The target was invasion associated locus B, a protein from Gammaproteobacteria. Its site for this nanobody was a largely hydrophobic patch of β-strands, dotted with arginines and bordered by loops and a proline-rich stretch toward the N-terminus.

Target sequence: MSLRRTLLASLLPLAAAILTPAQAQQPSAPQVDTQQFQSWEVRCPKGGERQSCVMSQIVNNPDSNDPLMRAMVGHPAQADGPVMVFLLPLGVRLAPGIQLQVDDNEPVGMPYQVCLQQGCRANLALSPQLLAQLRGGNKATVSAIAPDGKRLDMDLSLMGFTSASQRIASQ

Starting nanobody: EVQLVESGGGLVQPGGSLTLSCAASGFAVELFYMAWYRQAPGKKRELVAYINIFDRTSYMKSVKGRFTISRDNAKNSVYLQMNSLRAEDTAVYYCAADNSLTSRPYWGQGTLVTVSS

The two are predicted to dock like this:
């Protein structure tokens, strides 16, 4: 009585450990709360005070969709009230500065503070009267002078300005 | 190209002080939110301090009163002064910059701070 031995050779495939480079997880985004108030976005650091919030709006060229201006409102540490900051791309005439007109109220002019690689900055302190105009208005027109001497008008929507500005107000 | 380079990390005794520096290129620090984050081994990255374009600062609770963030626009740099250091402050510290409403932040490579007796 002959025993037939069947040898089943089980070849375990050697799992080549694919050393995927440890994908260094991109560090998480800053801990910032963002809330949209119609045309105005409010950004606040998580756990920060309301005075650390900034509200902003970007105005784009309607034809090219290139940014023409960023308007920001906040509460500077070194000032008693809110300030509106305008950031424009390089390529503006400096001497004329810019002006802001809320609806058909009197325009307010301001000089450029500084021009850097990312653009030119101008600051406007928001008096109680000007803040009330912005809160009660529909549109604010910012005017700059282009290098060719032509006036460039940039319209900010004031839709949501009241709610956004109250969100960032100190208490 | 945007670049953030941290420096000033090292080994320090408890109760000691360090100043971290963040040199920026490719953008102006005065036009950005600037922040320090830290990541201890096995922990999530956390916001330590930040400064906005209006010079308003915020600090995590455990460092408030010990750490100070500042900005030097002329040197295009941000600093973190760390005083009364504790073992729990041991981490890699990262500089971060965020200029936009919708953009992702820029990060430096980090600098190691070790607080050890």
């Amino acid at each position: 009585m002959s025993l037939r031995r069947t040898l089943l050779a089980s070849l375990l495939p050697l799992a080549a450990a694919i050393l995927t480079p440890a994908q260094a997880q991109q560090p998480s985004a800053p801990q910032v709360d963002t809330q949209q108030f119609q045309s105005w976005e409010v950004r606040c650091p998580k756990g920060g005070e309301r005075q650390s919030c900034v509200m902003s709006q970007i105005v784009n060229n309607p034809d090219s969709n290139d940014p023409l201006m960023r308007a920001m409102v906040g509460h500077p540490a070194q000032a008693d009230g809110p300030v509106m900051v305008f950031l424009l791309p390089l390529g503006v005439r400096l001497a004329p500065g810019i002006q802001l007109q809320v609806d058909d109220n009197e325009p307010v002019g301001m000089p450029y503070q500084v021009c850097l690689q990312q653009g030119c900055r101008a600051n406007l302190a928001l008096s109680p009267q000007l803040l009330a105009q912005l809160r009660g208005g529909n549109k604010a027109t910012v005017s700059a002078i282009a290098p060719d001497g032509k006036r460039l008008d940039m319209d900010l929507s004031l839709m949501g300005f009241t709610s956004a500005s109250q969100r960032i107000a100190s208490q | 190209e945007v670049q953030l380079v941290e420096s000033g990390g090292g080994l320090v005794q408890p109760g000691g002080s360090l100043t971290l520096s963040c040199a920026a290129s490719g953008f102006a620090v005065e036009l950005f939110y600037m922040a320090w984050y830290r990541q201890a081994p096995g922990k999530k990255r956390e916001l330590v301090a930040y400064i906005n374009i209006f010079d308003r600062t915020s600090y995590m609770k455990s460092v408030k009163g010990r750490f100070t963030i500042s900005r030097d626009n002329a040197k295009n740099s941000v600093y973190l002064q760390m005083n009364s250091l504790r073992a729990e402050d041991t981490a890699v510290y990262y500089c971060a910059a965020d200029n936009s409403l919708t953009s992702r932040p820029y990060w430096g490579q980090g600098t190691l701070v070790t607080v050890s007796s």

Every structure here was modelled, and every verdict on binding came from computed interface scores rather than experiments. Each candidate was built on the working design, meaning the best one so far. Numbering is sequential along each chain, with no antibody scheme applied.

## Candidate 1: Leu31→Trp/Arg56→Tyr

In CDR1, Leu31 rested against the target's Leu87 and Arg121. In CDR2, Arg56 lay along target Gln51, Ser52, His75 and Ala77, hydrogen bonding to Gln51 and the backbone of His75 and Pro76. The candidate ranked far worse than the start and could not be placed reliably on the target. Crowding by tryptophan or loss of the arginine's hydrogen bonds could have been responsible.

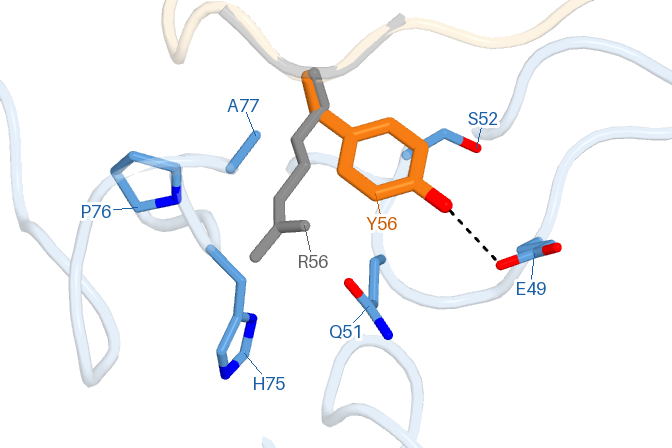
Arg56→Tyr beside target Gln51, Ser52, His75 and Pro76, with the old side chain gray, the new one orange and target residues blue. Dashes in these pictures mark polar contacts in a single prediction; some don't hold up in repeat predictions, and the text doesn't count them.

## Candidate 2: Ser58→Arg

Ser58 in CDR2 only grazed the target's Gly47 and Gly48. With arginine there, predicted binding was much weaker. No trustworthy complex emerged, so it was only a guess that a long, charged side chain could not fit beside that stretch.

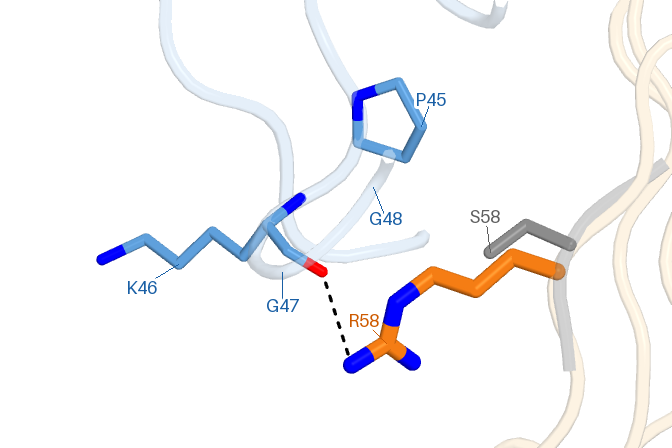
Ser58→Arg near target Pro45, Lys46, Gly47 and Gly48.

## Candidate 3: Asn52→Glu

Asn52 in CDR2 hydrogen bonded to the backbone of target Ser52 and leaned on target Val54. The substitution was predicted to impair binding severely, and the binding mode became uncertain. Glutamate is longer, charged and lacks the amide's hydrogen bond donor, which may have made it a poor partner for that backbone.

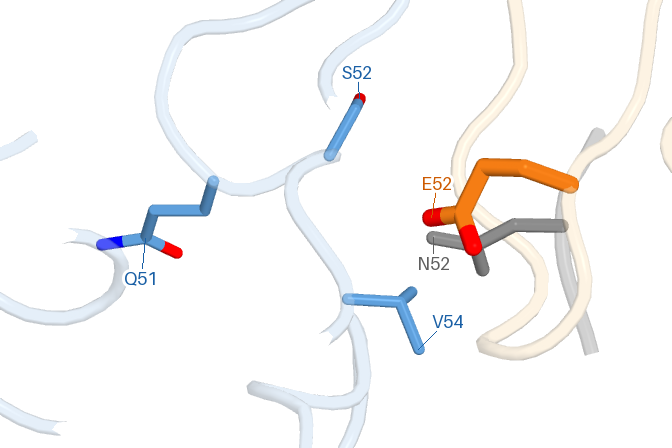
Asn52→Glu with target Gln51, Ser52 and Val54.

## Candidate 4: Arg56→Thr/Asp98→Lys

Binder Arg56 made its hydrogen bonds to target Gln51, His75 and Pro76, while Asp98 in CDR3 formed a salt bridge with target Arg43. This pair was far inferior by the score and gave no dependable pose. Threonine probably lacked the arginine's reach, and lysine would have faced a like charge, but the effects were not separated.

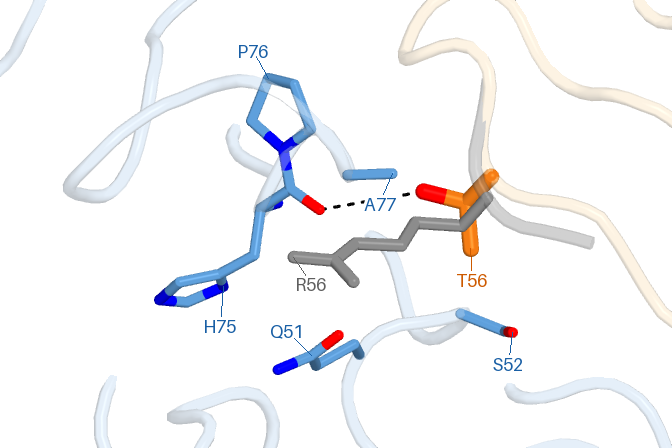
Arg56→Thr among target Gln51, Ser52, His75, Pro76 and Ala77.

## Candidate 5: Asn52→Pro/Asp98→Lys

The same charge reversal opposite target Arg43 came with proline in place of Asn52, the binder's link to the backbone of target Ser52. Predicted binding was far weaker, with no credible placement of the nanobody. Proline cannot donate a hydrogen bond and might have distorted CDR2, though the lysine alone could have done the damage.

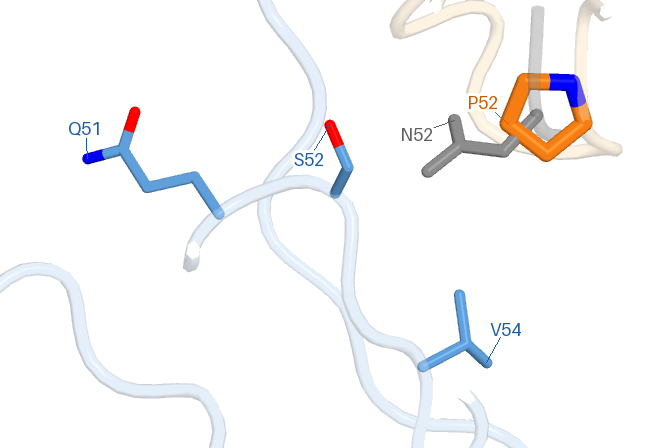
Asn52→Pro next to target Gln51, Ser52 and Val54.

## Candidate 6: Phe54→Gln/Asp98→Thr

Phe54 in CDR2 sat in a pocket formed by target Val54, Met72, Val73, Gly74, Pro76, Val83 and Val85, and binder Asp98 paired with target Arg43. The candidate ranked far worse, leaving the start as the working design. The model settled on no convincing pose. A polar amide in a greasy pocket and a missing salt bridge were both plausible causes.

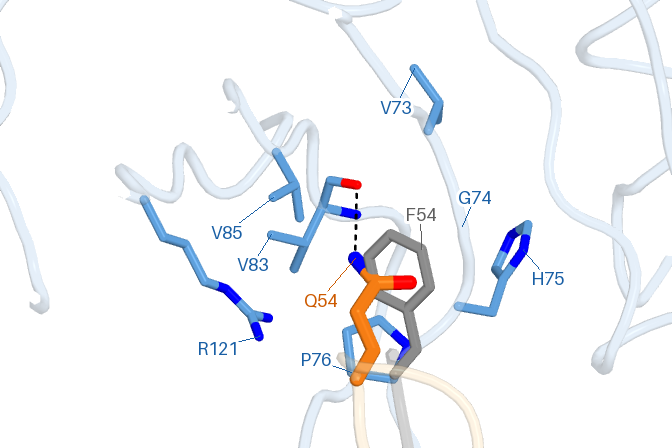
Phe54→Gln with target Val73, Gly74, Pro76, Val83 and Val85.

## Candidate 7: Ser100→Gly/Pro105→Ala

In CDR3, Ser100 made only glancing contact with target Arg43 and Arg70, and Pro105 lay against target Ala29 and Pro30. Together the substitutions were predicted to improve binding, and both entered the working design.

Gly100 still hardly met the target, and Ala105 kept only the Ala29 contact. In the framework, Tyr37 gained a hydrogen bond to the backbone of target Pro30 and the backbone of Leu47 gained one to target Gln31, while Arg45 left target Pro27. A more flexible CDR3 may have let the nanobody settle differently, though neither substitution could be credited alone.

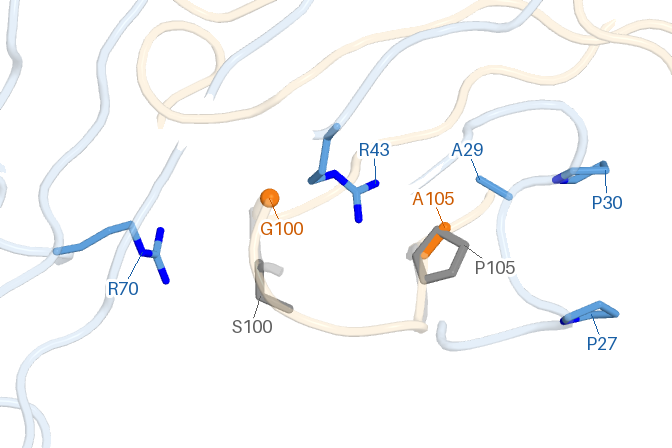
Ser100→Gly/Pro105→Ala with target Pro27, Ala29, Pro30, Arg43 and Arg70.

## Candidate 8: Ile53→Leu

Ile53 in CDR2 touched target Met72. Its isomer ranked worse than the new working design and was set aside. Leucine still touched Met72, and binder Leu31 added a backbone hydrogen bond to target Arg70, so the contacts did not explain the drop.

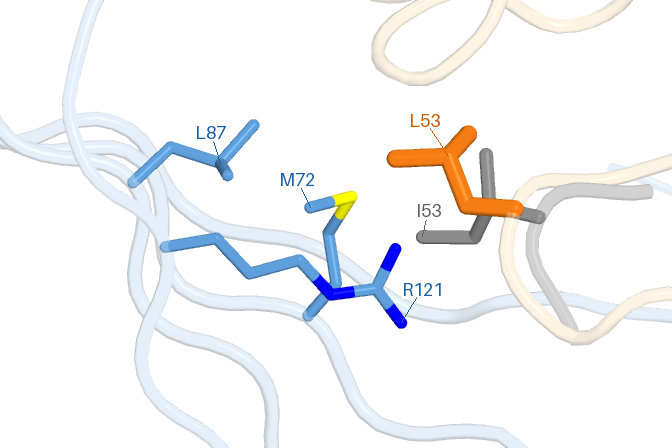
Ile53→Leu near target Met72, Leu87 and Arg121.

## Candidate 9: Gly100→Asn

Binder Gly100 skimmed target Glu41, Arg43 and Ser56. Predicted binding was weaker with asparagine, which merely brushed Arg43. Some packing was gained elsewhere, but hydrogen bonds from binder Tyr37 to target Pro30 and from binder Asn99 to target Arg70 disappeared. The amide may have disturbed CDR3 without finding a partner of its own.

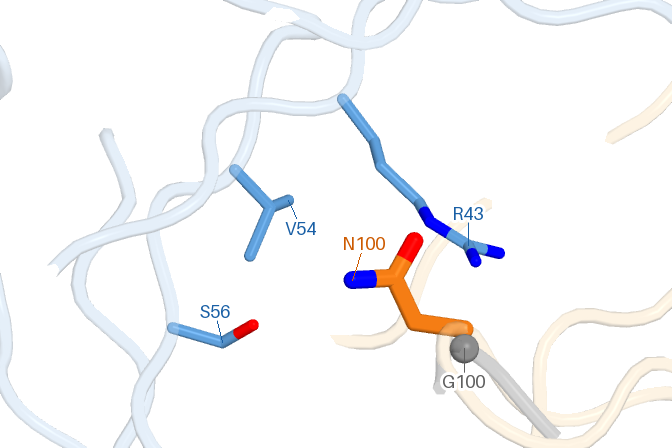
Gly100→Asn beside target Arg43, Val54 and Ser56.

## Candidate 10: Tyr50→Phe/Ile53→Tyr

In CDR2, Tyr50 contacted target Val32 and Pro45, and Ile53 contacted target Met72. By the score, the result was greatly inferior, and its pose was too uncertain to interpret. A tyrosine ring might have been too large beside Met72, although this candidate could not rule out a cost from removing the hydroxyl at position 50.

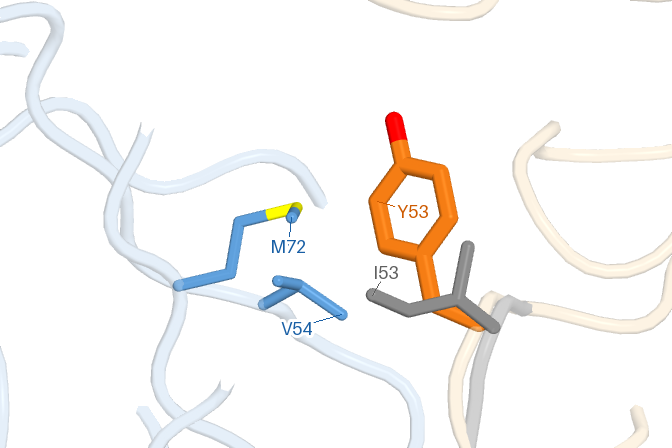
Ile53→Tyr near target Val54 and Met72, with the variant laid onto the earlier design's pose.

## Candidate 11: Asp98→Glu

Binder Asp98, the salt bridge partner of target Arg43, was lengthened by one methylene. This ranked better and became the working design.

The pose shifted, and Glu98 now lay against target Ala29. Binder Ala28 and Glu30 reached target Val114, and binder Val2 met target Gln118. In exchange, CDR1 gave up contacts with target Leu116 and a backbone hydrogen bond to Gln118. The salt bridge was not seen in this model, so the gain may have come from reseating the nanobody.

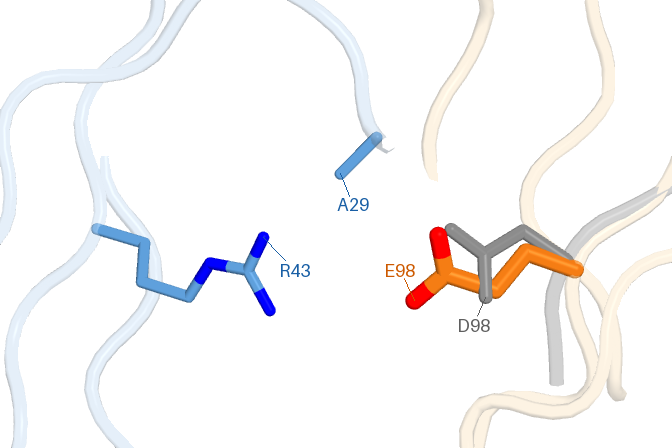
Asp98→Glu with target Ala29 and Arg43, the old binder laid onto the new pose.

## Candidate 12: Gly100→Trp

In the shifted pose, the backbone of binder Gly100 hydrogen bonded to target Arg70. Tryptophan was predicted to impair binding sharply. It kept that bond and pressed against target Arg70 and Leu87, but the recently gained contacts with target Val114 vanished, as did that of binder Val2 with target Gln118. The indole probably made room for itself at the expense of the wider fit.

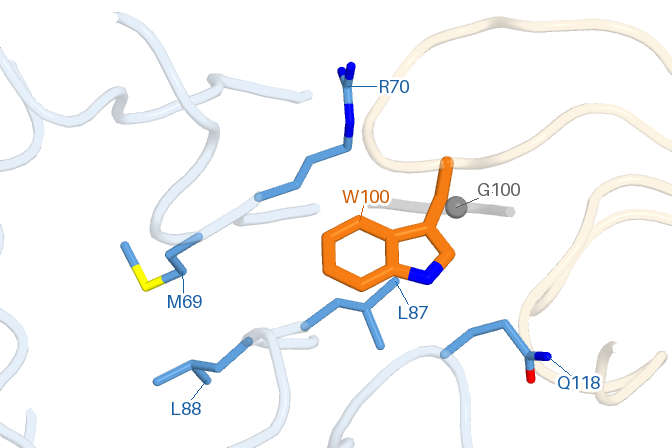
Gly100→Trp among target Met69, Arg70, Leu87, Leu88 and Gln118.

## Candidate 13: Asp55→Leu/Gly100→Val

Asp55 in CDR2 scarcely reached target Ala77, and binder Gly100 had its backbone bond to target Arg70. The candidate ranked about level with the working design and was not carried forward.

Leu55 stayed peripheral, while Val100 kept the bond and added contact with target Met72 and Leu87. Binder Arg56 and Thr57 engaged target Glu49, but binder Leu101 lost its backbone bond to Arg70. Gains and losses may have cancelled.

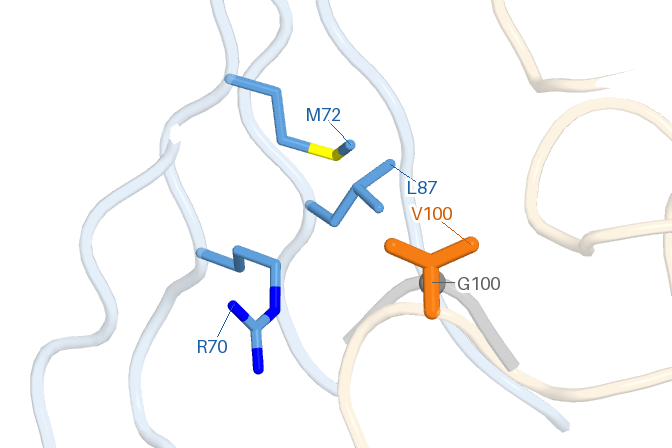
Gly100→Val with target Arg70, Met72 and Leu87.

## Candidate 14: Ile53→Leu/Asp55→Thr

By now binder Ile53 lay against target Met72 and Val85, with a backbone hydrogen bond to target Arg121, while binder Asp55 remained at the fringe near target Ala77. Predicted binding was stronger, and the working design took both substitutions.

Leu53 traded Val85 for target Leu87 and kept its other contacts, Thr55 stayed marginal, and binder Tyr33 gained contact with target Arg43. Since leucine alone had ranked worse in candidate 8, the difference presumably lay in the accompanying threonine, the pose that came with Glu98, or both.

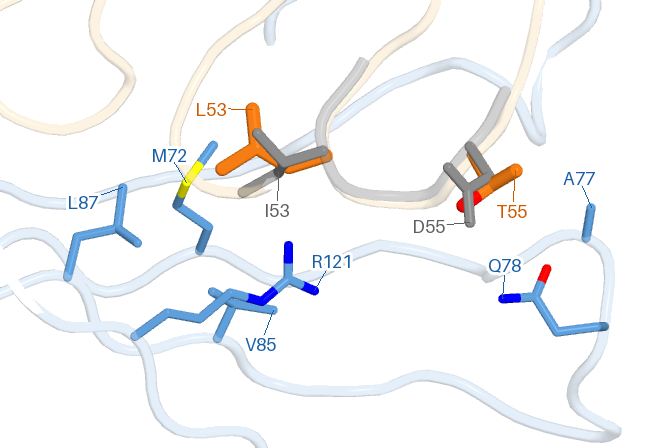
Ile53→Leu/Asp55→Thr with target Met72, Ala77, Val85, Leu87 and Arg121.

## Candidate 15: Tyr50→Phe

Binder Tyr50 now only brushed target Arg43. Removing its hydroxyl left predicted binding essentially unchanged, and tyrosine was retained. Phenylalanine made no consistent target contact, suggesting that the hydroxyl mattered little here. That pointed to Ile53→Tyr as the likelier problem in candidate 10, although the background had since changed.

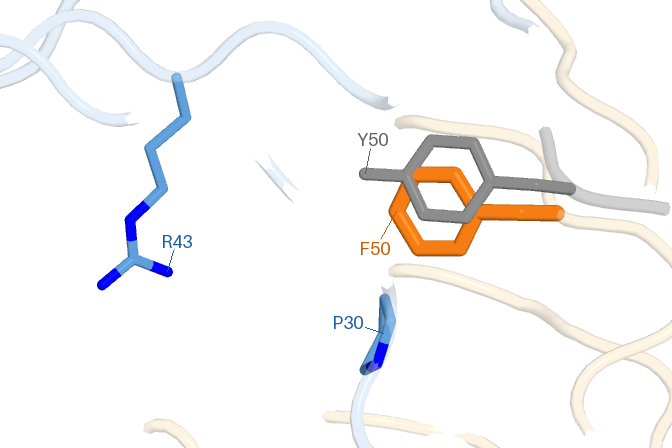
Tyr50→Phe near target Pro30 and Arg43.

## Candidate 16: Phe54→Met

Binder Phe54 still occupied the hydrophobic pocket around target Met72, its backbone bonded to that of target Ala77. Methionine was inferior by the score. It preserved that bond and much of the packing but missed target Val54 and Val83, and binder Arg56 lost its hydrogen bond to target Gln51. A slim, flexible chain apparently filled the pocket less well than a ring.

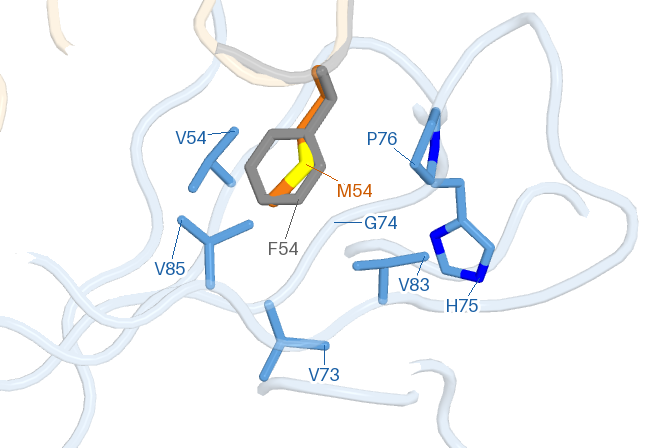
Phe54→Met among target Val54, Val73, Gly74, Pro76, Val83 and Val85.

## Candidate 17: Leu53→Phe

Binder Leu53 nestled against target Met72 and Leu87, with its backbone bonded to target Arg121. The candidate ranked far worse. Phenylalanine kept those contacts, but binder Tyr33 came away from target Arg43 and Met72, and binder Leu101 lost its backbone bond to target Arg70. The ring likely displaced its neighbours, in keeping with the earlier tyrosine result.

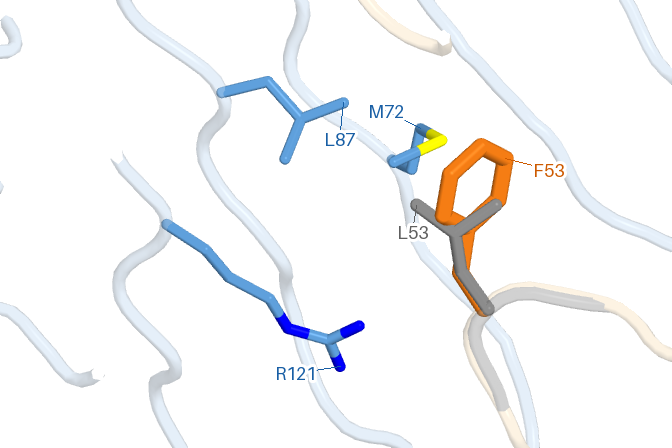
Leu53→Phe beside target Met72, Leu87 and Arg121.

## The best design and what the predictions favored

Candidate 14 was the best overall and ranked far better than the start. It carried Ile53→Leu/Asp55→Thr/Asp98→Glu/Ser100→Gly/Pro105→Ala, and its interface was predicted with confidence.

Final sequence: EVQLVESGGGLVQPGGSLTLSCAASGFAVELFYMAWYRQAPGKKRELVAYINLFTRTSYMKSVKGRFTISRDNAKNSVYLQMNSLRAEDTAVYYCAAENGLTSRAYWGQGTLVTVSS

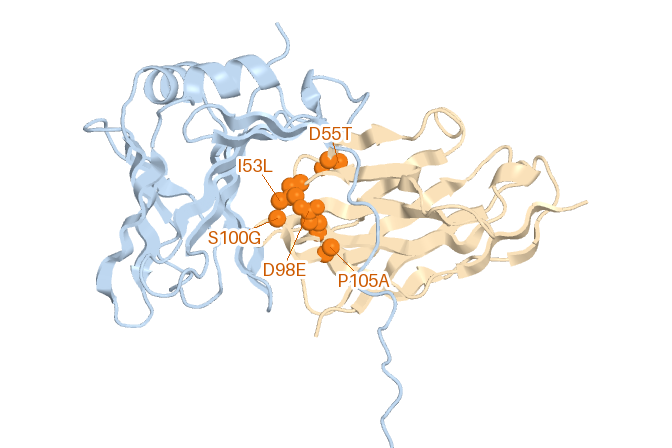
The whole final complex, with the target pale blue, the binder pale orange and side chains that differ from the start as orange spheres.

The predictions favored a hydrophobic centre in CDR2, with Phe54 filling the target's valine-lined pocket and an aliphatic residue at position 53 against target Met72. Beside these, binder Asn52 and Arg56 supplied hydrogen bonds to target Gln51 and the backbone of Ser52, His75 and Pro76. Every candidate replacing either ranked far worse, though Arg56 was never changed alone.

In CDR3, they favored an acid at position 98, preferably glutamate, which did form a salt bridge with target Arg43 in the final model. Glycine suited position 100, where the backbone bonded to target Arg70, and valine was tolerated in a paired substitution. Binder Leu101 lay among target Pro67, Met69 and Leu87 to Pro89, while CDR1 covered target Val114 and Gln118 to Arg121, although no single substitution tested those positions.

The changes to avoid, by these predictions, were aromatic rings at binder position 53, loss of the ring at 54, glutamate at 52, arginine at 58, and tryptophan or asparagine at 100. Removing the acid at 98 also looked unfavorable, but was only tried in pairs. Overall, the models favored side chains that fitted their own spot while leaving neighbouring contacts intact.